# Shaping a nanobody interface against a DUF5615 protein

The target, a bacterial DUF5615 domain-containing protein: MKTLRYLADLHISPLTCELLREAGYFVVRVSDVLCPAASDEEILRYARKHQMIIITQDLDFSALLAITNASQPSVITLRLAIPHPHSVAKILCQVLPGVEPDLVRGAIISVTEDKVKVRTLPVH

The starting binder, a nanobody: QVQLVESGGGLVQPGRSLRLSCAASGYDISNKYVAWYRQAPGKQRELVASIFSGDTTYYADSVKGRFTISRDNGKNTVYLQMNSLKPEDTAVYYCNVGINKYWGQGTQVTVSS

Predicted structure:
Amino acid sequence: MKTLRYLADLHISPLTCELLREAGYFVVRVSDVLCPAASDEEILRYARKHQMIIITQDLDFSALLAITNASQPSVITLRLAIPHPHSVAKILCQVLPGVEPDLVRGAIISVTEDKVKVRTLPVH
Amino acid sequence: QVQLVESGGGLVQPGRSLRLSCAASGYDISNKYVAWYRQAPGKQRELVASIFSGDTTYYADSVKGRFTISRDNGKNTVYLQMNSLKPEDTAVYYCNVGINKYWGQGTQVTVSS
Repeated sequence: MKTLRYLADLHISPLTCELLREAGYFVVRVSDVLCPAASDEEILRYARKHQMIIITQDLDFSALLAITNASQPSVITLRLAIPHPHSVAKILCQVLPGVEPDLVRGAIISVTEDKVKVRTLPVH
Repeated sequence: QVQLVESGGGLVQPGRSLRLSCAASGYDISNKYVAWYRQAPGKQRELVASIFSGDTTYYADSVKGRFTISRDNGKNTVYLQMNSLKPEDTAVYYCNVGINKYWGQGTQVTVSS
């Protein structure tokens, strides 16, 4: 398996990112590589250029991928009731191994406490 | 109240098959994340197989082609068919429904000559 690279948006806690790194994941925060005022389109462009997978709590990335009929980058959208950093990291560690092939091919992954939904990109 | 009842474990010779069952009550597994994990002595619990919404399946590389996860929504039950069992498959197998939500107590699978 090649090492996947993750880009966490600003709503993903620094502690979540640290816990993911301790678990062996390569994770970069948007604030580390882009201006704080960077638009969602700029973030998508950066992720696509660097072959990164976006981790977010926001539906806007999925909507932009659908409108533009894009096949990359993959996006993981967390829709959790209480996204405490340890809980978020634990959930991602449980989910990520099962979706890695989809993330490589291009997918939108929606995660709640009960469900993992995989939609292959491009979205029609 | 949610209960998960696991069954089907046991002692078997290498090359044989077992079918694990996980019957859920108090929680409808339809269209939900369901998974089997296993934990060998002294090791971390590892994901074996899962079913996502829309019935997409995942298998760990170590079991791919030998194990099949399935569910019967009518019986609210998750299955793990384990074929061509190897000694390295020896572990306690745990049913998980919902992400990090409900766990069974585990069923022992021992594969030994």

The site combined a helical surface, running from target Lys90 to Val99, with a loop bearing Glu113, Asp114 and Lys115 and a strand bearing Val116 and Lys117. All three of the nanobody's binding loops, CDR1, CDR2 and CDR3, reached it. Residues were numbered sequentially along each chain, without an antibody scheme. All structures and outcomes here came from computation and, however plausible, were not verified by measurement.

## CDR2 and the neighboring Tyr33

Round 1 introduced p.Tyr58Ser in CDR2, where the tyrosine had rested against target Pro97 and Gly98. The result was a predicted gain, and the variant became the working design, the basis for further changes. Serine kept touching target Gly98 and hydrogen-bonded to its backbone, an interaction that may have outweighed the lost ring contact.

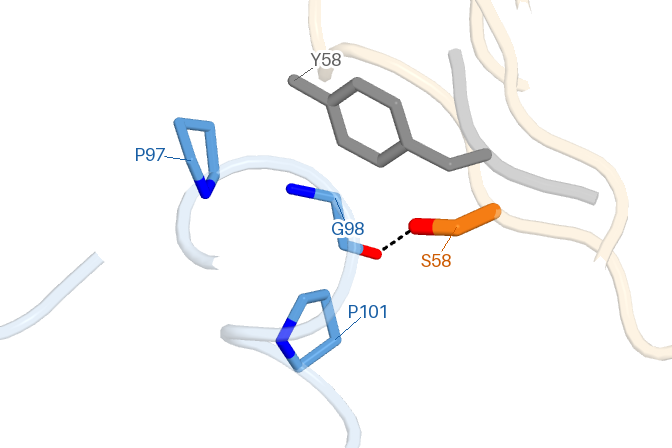
The p.Tyr58Ser change, with the old side chain gray, the new one orange, and target Pro97, Gly98 and Pro101 blue. Dashes in these pictures mark polar contacts in a single prediction; the discussion ignores those that don't recur across predictions.

Round 2 made p.Tyr33Leu in CDR1. The tyrosine had lain against target Val116 and shared a backbone hydrogen bond with target Asp114. A large predicted loss followed. The nanobody could no longer be placed reliably, suggesting that a branched hydrophobic group was a poor substitute for the flat ring.

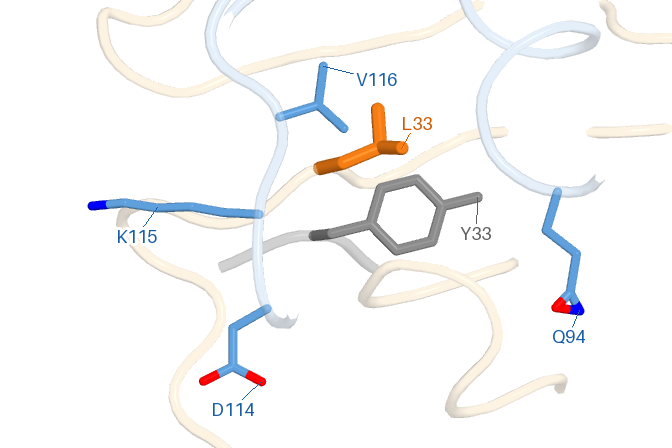
The p.Tyr33Leu change beside target Gln94, Asp114 and Val116.

In round 3, p.Ser58Thr added a methyl group to the residue bonded to target Gly98. This brought a predicted loss. Threonine still touched that glycine but lacked the hydrogen bond, perhaps because branching turned its hydroxyl away.

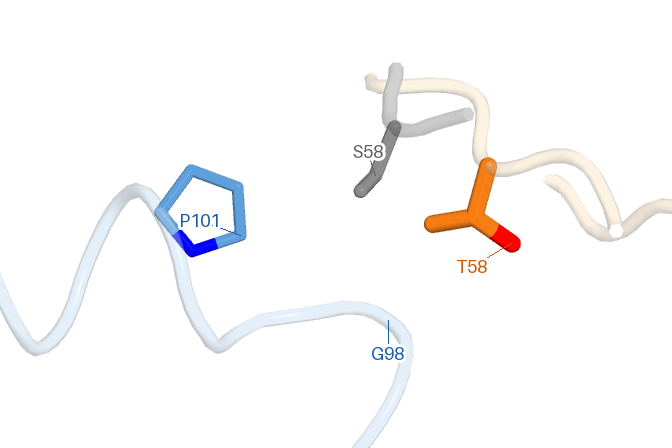
The p.Ser58Thr change near target Gly98 and Pro101.

Round 4 tested p.Tyr33Phe, removing the hydroxyl from the residue beside target Asp114 and Val116. The prediction was a loss, and the binding orientation was uncertain. Phenylalanine cost less than leucine had, so both ring and hydroxyl probably mattered, although the contacts did not explain the hydroxyl's role.

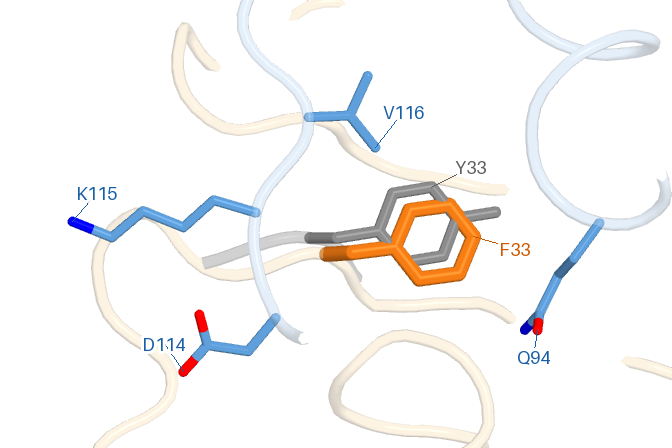
The p.Tyr33Phe change beside target Gln94, Asp114 and Val116.

Round 5 brought p.Ser53Tyr to CDR2. Serine had hydrogen-bonded to the backbone of target Val116 through both its main chain and its side chain, and touched target Lys117. The predicted loss was large. No dependable arrangement emerged, possibly because the ring could not fit where the two backbones met.

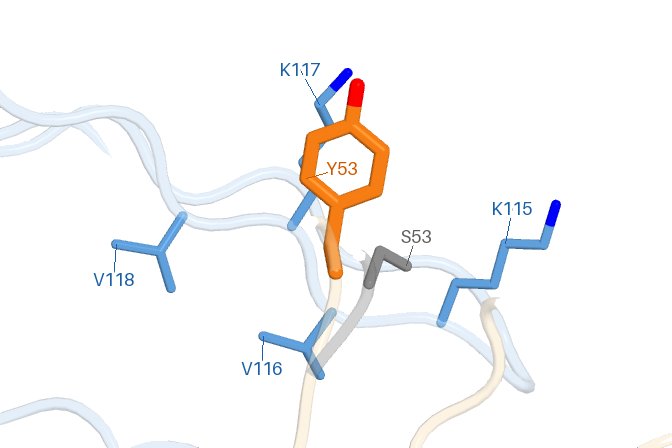
The p.Ser53Tyr variant laid onto the earlier pose, with target Lys115 through Val118.

Round 6 combined p.Ser53Asp and p.Ser58Phe, replacing the serines bonded to target Val116 and Gly98, respectively. Together they gave a predicted gain, and both entered the working design. Asp53 kept the main-chain bond and lay against target Lys117, a plausible charge partner. Phe58 covered target Gly98 and Pro101, a surface suited to a nonpolar ring. Binder Ile99 also gained contact with target Asp114 and Lys115 but lost its backbone bond to Glu113. Neither change could be credited alone.

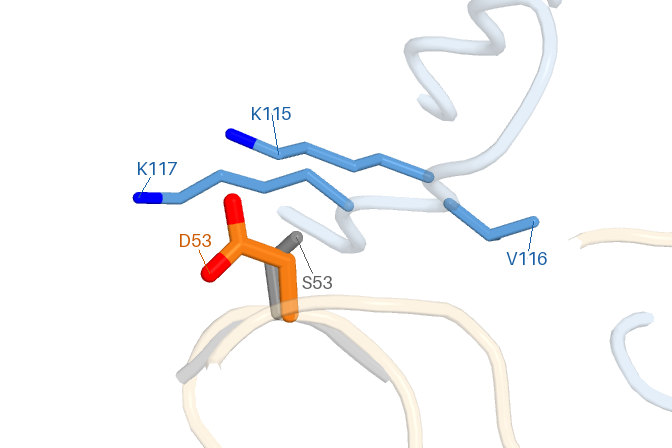
The p.Ser53Asp change beside target Lys115, Val116 and Lys117.

## The target helix and acidic loop

Round 7 placed p.Asn100Phe in CDR3, where asparagine had touched target Gln94. It produced a large predicted loss and no trustworthy model of the complex. The ring may have been too bulky for the space beside the helix.

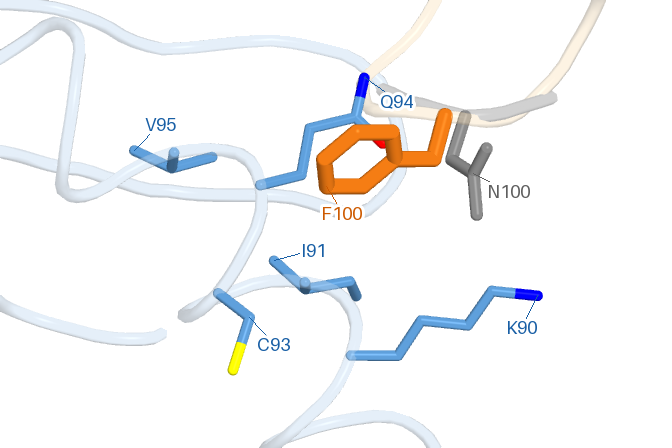
The p.Asn100Phe variant laid onto the earlier pose, with target Lys90, Ile91 and Gln94.

In round 8, p.Lys32Tyr replaced a CDR1 lysine lying along target Asp114 and Lys115. A loss was predicted. Tyrosine retained both contacts and added a hydrogen bond to Asp114, but binder Tyr27 lost its own bond to that residue, and the binder's Phe52 and Phe58 left target Val118 and Pro101. The new bond apparently did not repay these shifts.

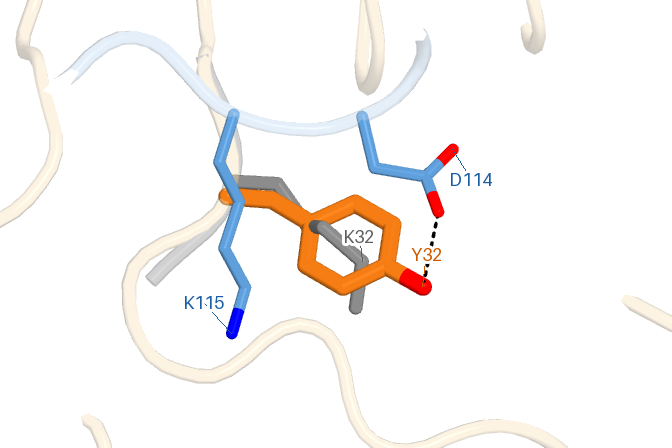
The p.Lys32Tyr change beside target Asp114 and Lys115.

Round 9 paired p.Lys32Glu, at the same lysine, with p.Asn96Phe, at a CDR3 residue hydrogen-bonded to target Gln94. The pair incurred a large predicted loss, leaving the nanobody's position unresolved. Repulsion between glutamate and target Asp114, removal of the asparagine's bond, or both could have been responsible.

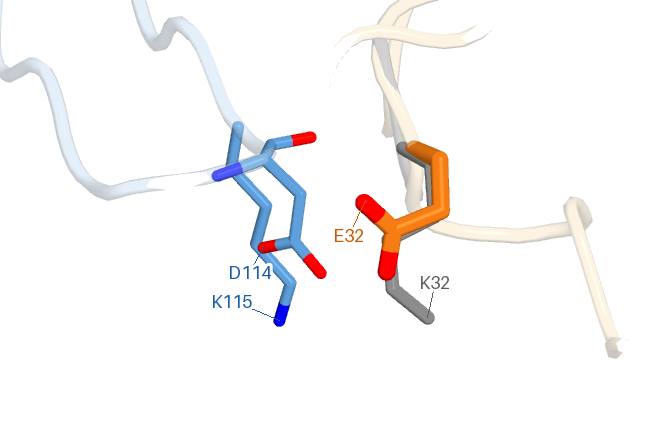
The p.Lys32Glu change laid onto the earlier pose, near target Asp114 and Lys115.

Round 10 tried p.Asn100Thr at the asparagine adjoining target Gln94. The predicted gain was large, and Thr100 joined the working design. It settled against target Lys90 and Ile91, while binder Ile99 formed a backbone hydrogen bond to target Gln94 and gave up contact with Lys115. Threonine probably offered the helix a small nonpolar surface without phenylalanine's bulk.

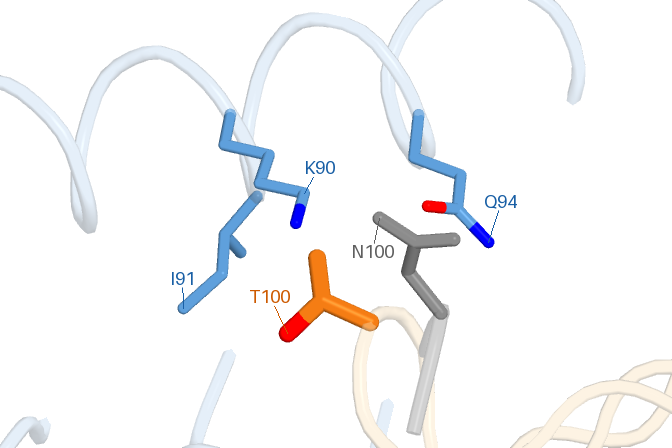
The p.Asn100Thr change beside target Lys90, Ile91 and Gln94.

## The hydrophobic patch and strand edge

Round 11 combined p.Phe52Met and p.Gly98Lys. The phenylalanine had spanned target Gly98, Val99, Val116 and Val118, while the binder's glycine had only grazed target Glu113 and Asp114. The outcome was a large predicted loss. Methionine reached just Val99 and Val116, and lysine lay against the two acidic residues. Binder Lys32 gained a salt bridge to target Asp114, but hydrogen bonds from binder Tyr27 and Ile99 disappeared. Either reduced packing or a disturbed loop could have contributed.

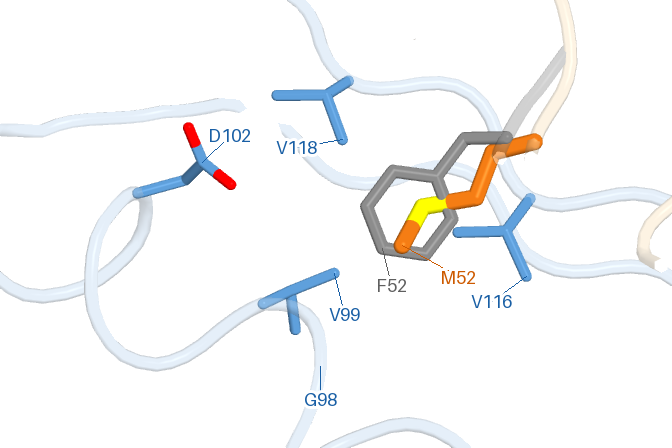
The p.Phe52Met change among target Gly98, Val99, Val116 and Val118.

Round 12 joined p.Tyr33Lys, at the tyrosine beside target Asp114 and Val116, with p.Ile99His. The isoleucine had nestled among target Ile91, Gln94, Val95, Glu113, Asp114 and Val116. A large loss was predicted, with no reliable docking geometry. Polar replacements probably suited this largely hydrophobic patch poorly, though their effects could not be separated.

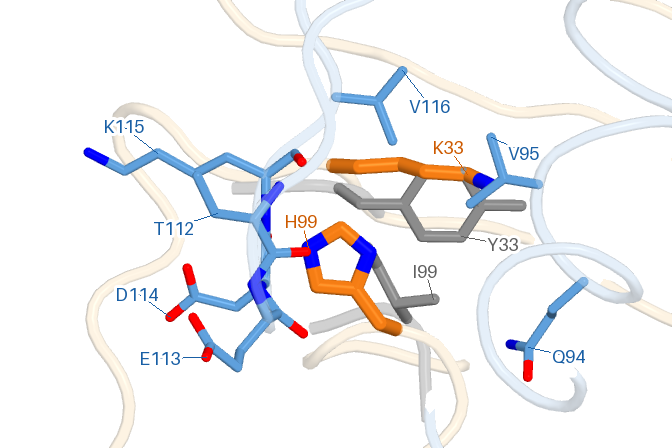
The p.Ile99His and p.Tyr33Lys changes laid onto the earlier pose, with target Gln94, Val95, Asp114 and Val116.

In round 13, p.Asp53Asn neutralized the residue touching target Lys117 and bonded to the Val116 backbone. It led to a predicted loss. The contacts were unchanged, so weaker electrostatic attraction to the lysine was a reasonable inference, although no salt bridge had been modelled there.

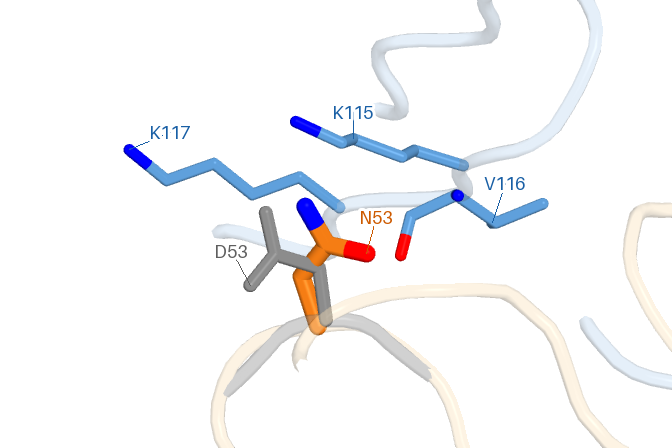
The p.Asp53Asn change beside target Lys115, Val116 and Lys117.

Round 14 made p.Phe52Met alone, replacing the ring over target Gly98, Val99, Val116 and Val118. The prediction was essentially unchanged, and the working design kept phenylalanine. Methionine again met only Val99 and Val116, while binder Thr56 reached target Val118, perhaps compensating. This tolerance pointed to p.Gly98Lys as the main liability in round 11.

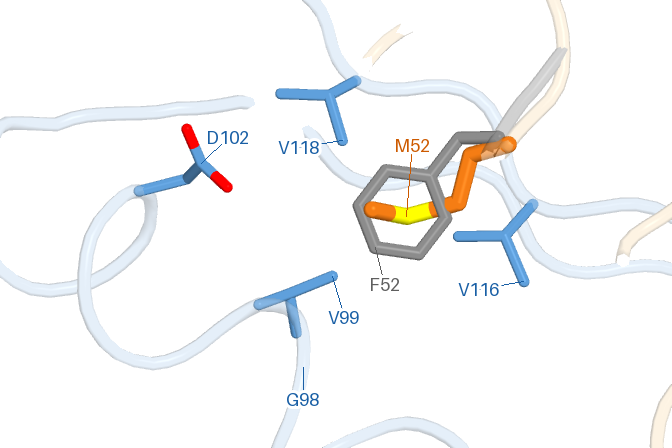
The p.Phe52Met change near target Gly98, Val99, Asp102, Val116 and Val118.

## CDR1 and CDR3 around target Asp114

Round 15 coupled p.Tyr27Pro with p.Tyr33Phe. Both tyrosines had hydrogen-bonded to target Asp114, Tyr33 through its backbone. The combination gave a large predicted loss. Phe33 preserved its predecessor's contacts, but Pro27 made no lasting contact, and binder Asn96 lost its bond to target Gln94. New polar contacts from binder Lys32 and Asp53 did not compensate. Proline probably added to the cost seen earlier for p.Tyr33Phe alone.

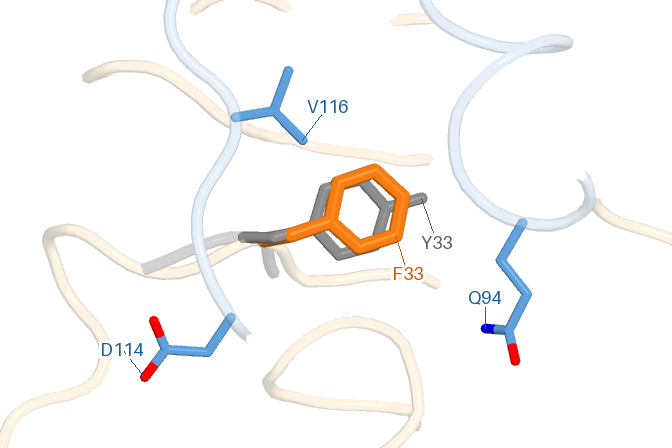
The p.Tyr33Phe change with target Gln94, Asp114 and Val116.

Round 16 introduced p.Ile99Tyr at the isoleucine seated against target Ile91, Val95 and Val116. A large predicted loss resulted. Tyrosine kept most contacts and hydrogen-bonded to the backbones of target Thr112 and Lys115, but lost Gln94. Binder Tyr27 and Thr100 also parted from target Asp114 and Ile91, respectively. Accommodating the larger ring seemed to unsettle its surroundings.

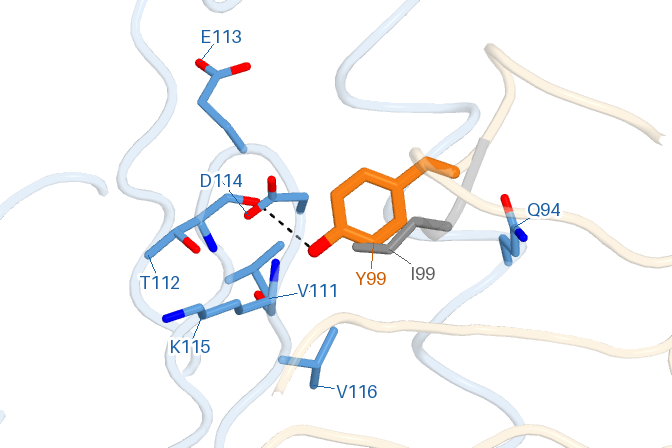
The p.Ile99Tyr change among target Gln94 and Val111 through Val116.

Round 17 combined p.Tyr33Leu, beside target Asp114 and Val116, with p.Gly98Trp, at the binder glycine skimming target Glu113 and Asp114. The predicted loss was large, and no convincing placement was found. Leucine had already been costly alone, so tryptophan's share remained unknown.

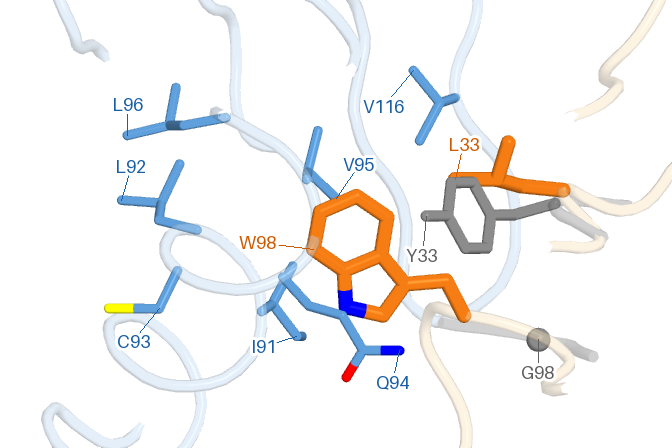
The p.Tyr33Leu and p.Gly98Trp changes laid onto the earlier pose, with target Ile91 through Leu96 and Val116.

Round 18 made p.Gly98Pro at the same glycine on the fringe of target Glu113 and Asp114. It caused a large predicted loss and left the complex poorly defined. Considered alongside the lysine and tryptophan variants, this suggested that CDR3 needed glycine's small size or backbone freedom.

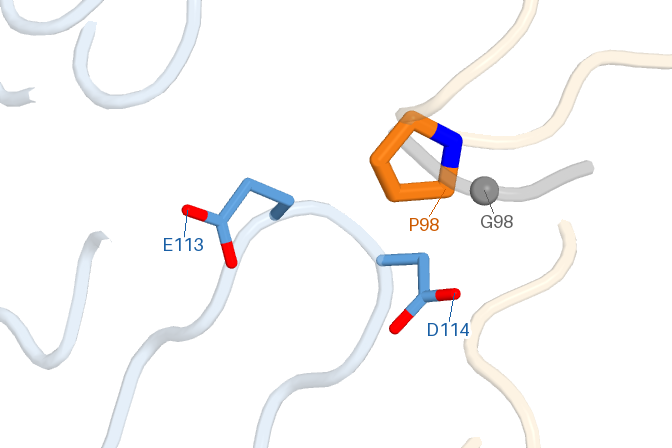
The p.Gly98Pro variant laid onto the earlier pose, near target Glu113 and Asp114.

## The whole interface

The best design came from round 10 and carried p.Ser53Asp, p.Tyr58Phe and p.Asn100Thr relative to the start. It represented a large predicted gain, with a confidently modelled interface.

Its sequence: QVQLVESGGGLVQPGRSLRLSCAASGYDISNKYVAWYRQAPGKQRELVASIFDGDTTFYADSVKGRFTISRDNGKNTVYLQMNSLKPEDTAVYYCNVGITKYWGQGTQVTVSS

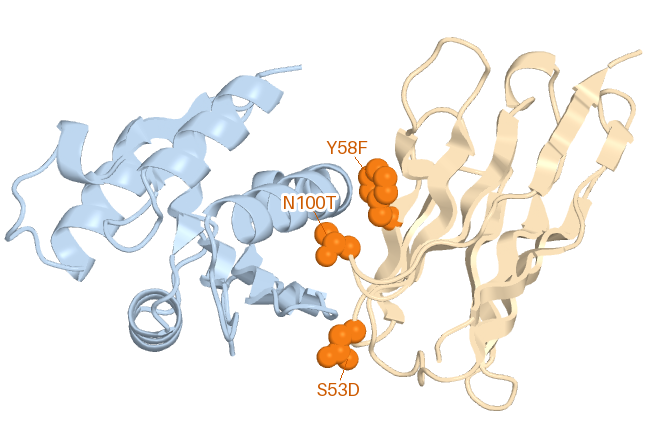
The final complex, with the target pale blue, the binder pale orange and side chains differing from the start as orange spheres.

The predictions favored a binder with a snug hydrophobic center: Ile99 against target Ile91, Val95 and Val116, and phenylalanine or methionine at position 52 over target Val99 and Val116. Along the helix, they favored compact Thr100 beside target Lys90 and Ile91, with binder Asn96 bonded to target Gln94. Binder position 58 accepted a hydrogen-bonding serine or, together with Asp53, a phenylalanine.

At the strand, the preferred binder paired its backbone with target Val116 and held an acidic residue 53 near target Lys117. It surrounded target Asp114 with its own Tyr27, Lys32, Tyr33 and salt-bridging Lys101, and kept glycine at position 98.

The predictions disfavored aromatic bulk at binder positions 53, 99 and 100, and every tested variant that replaced binder Lys32, Tyr33 or Gly98. They also argued against adding hydrogen bonds to the target loop at the expense of the contacts already around it.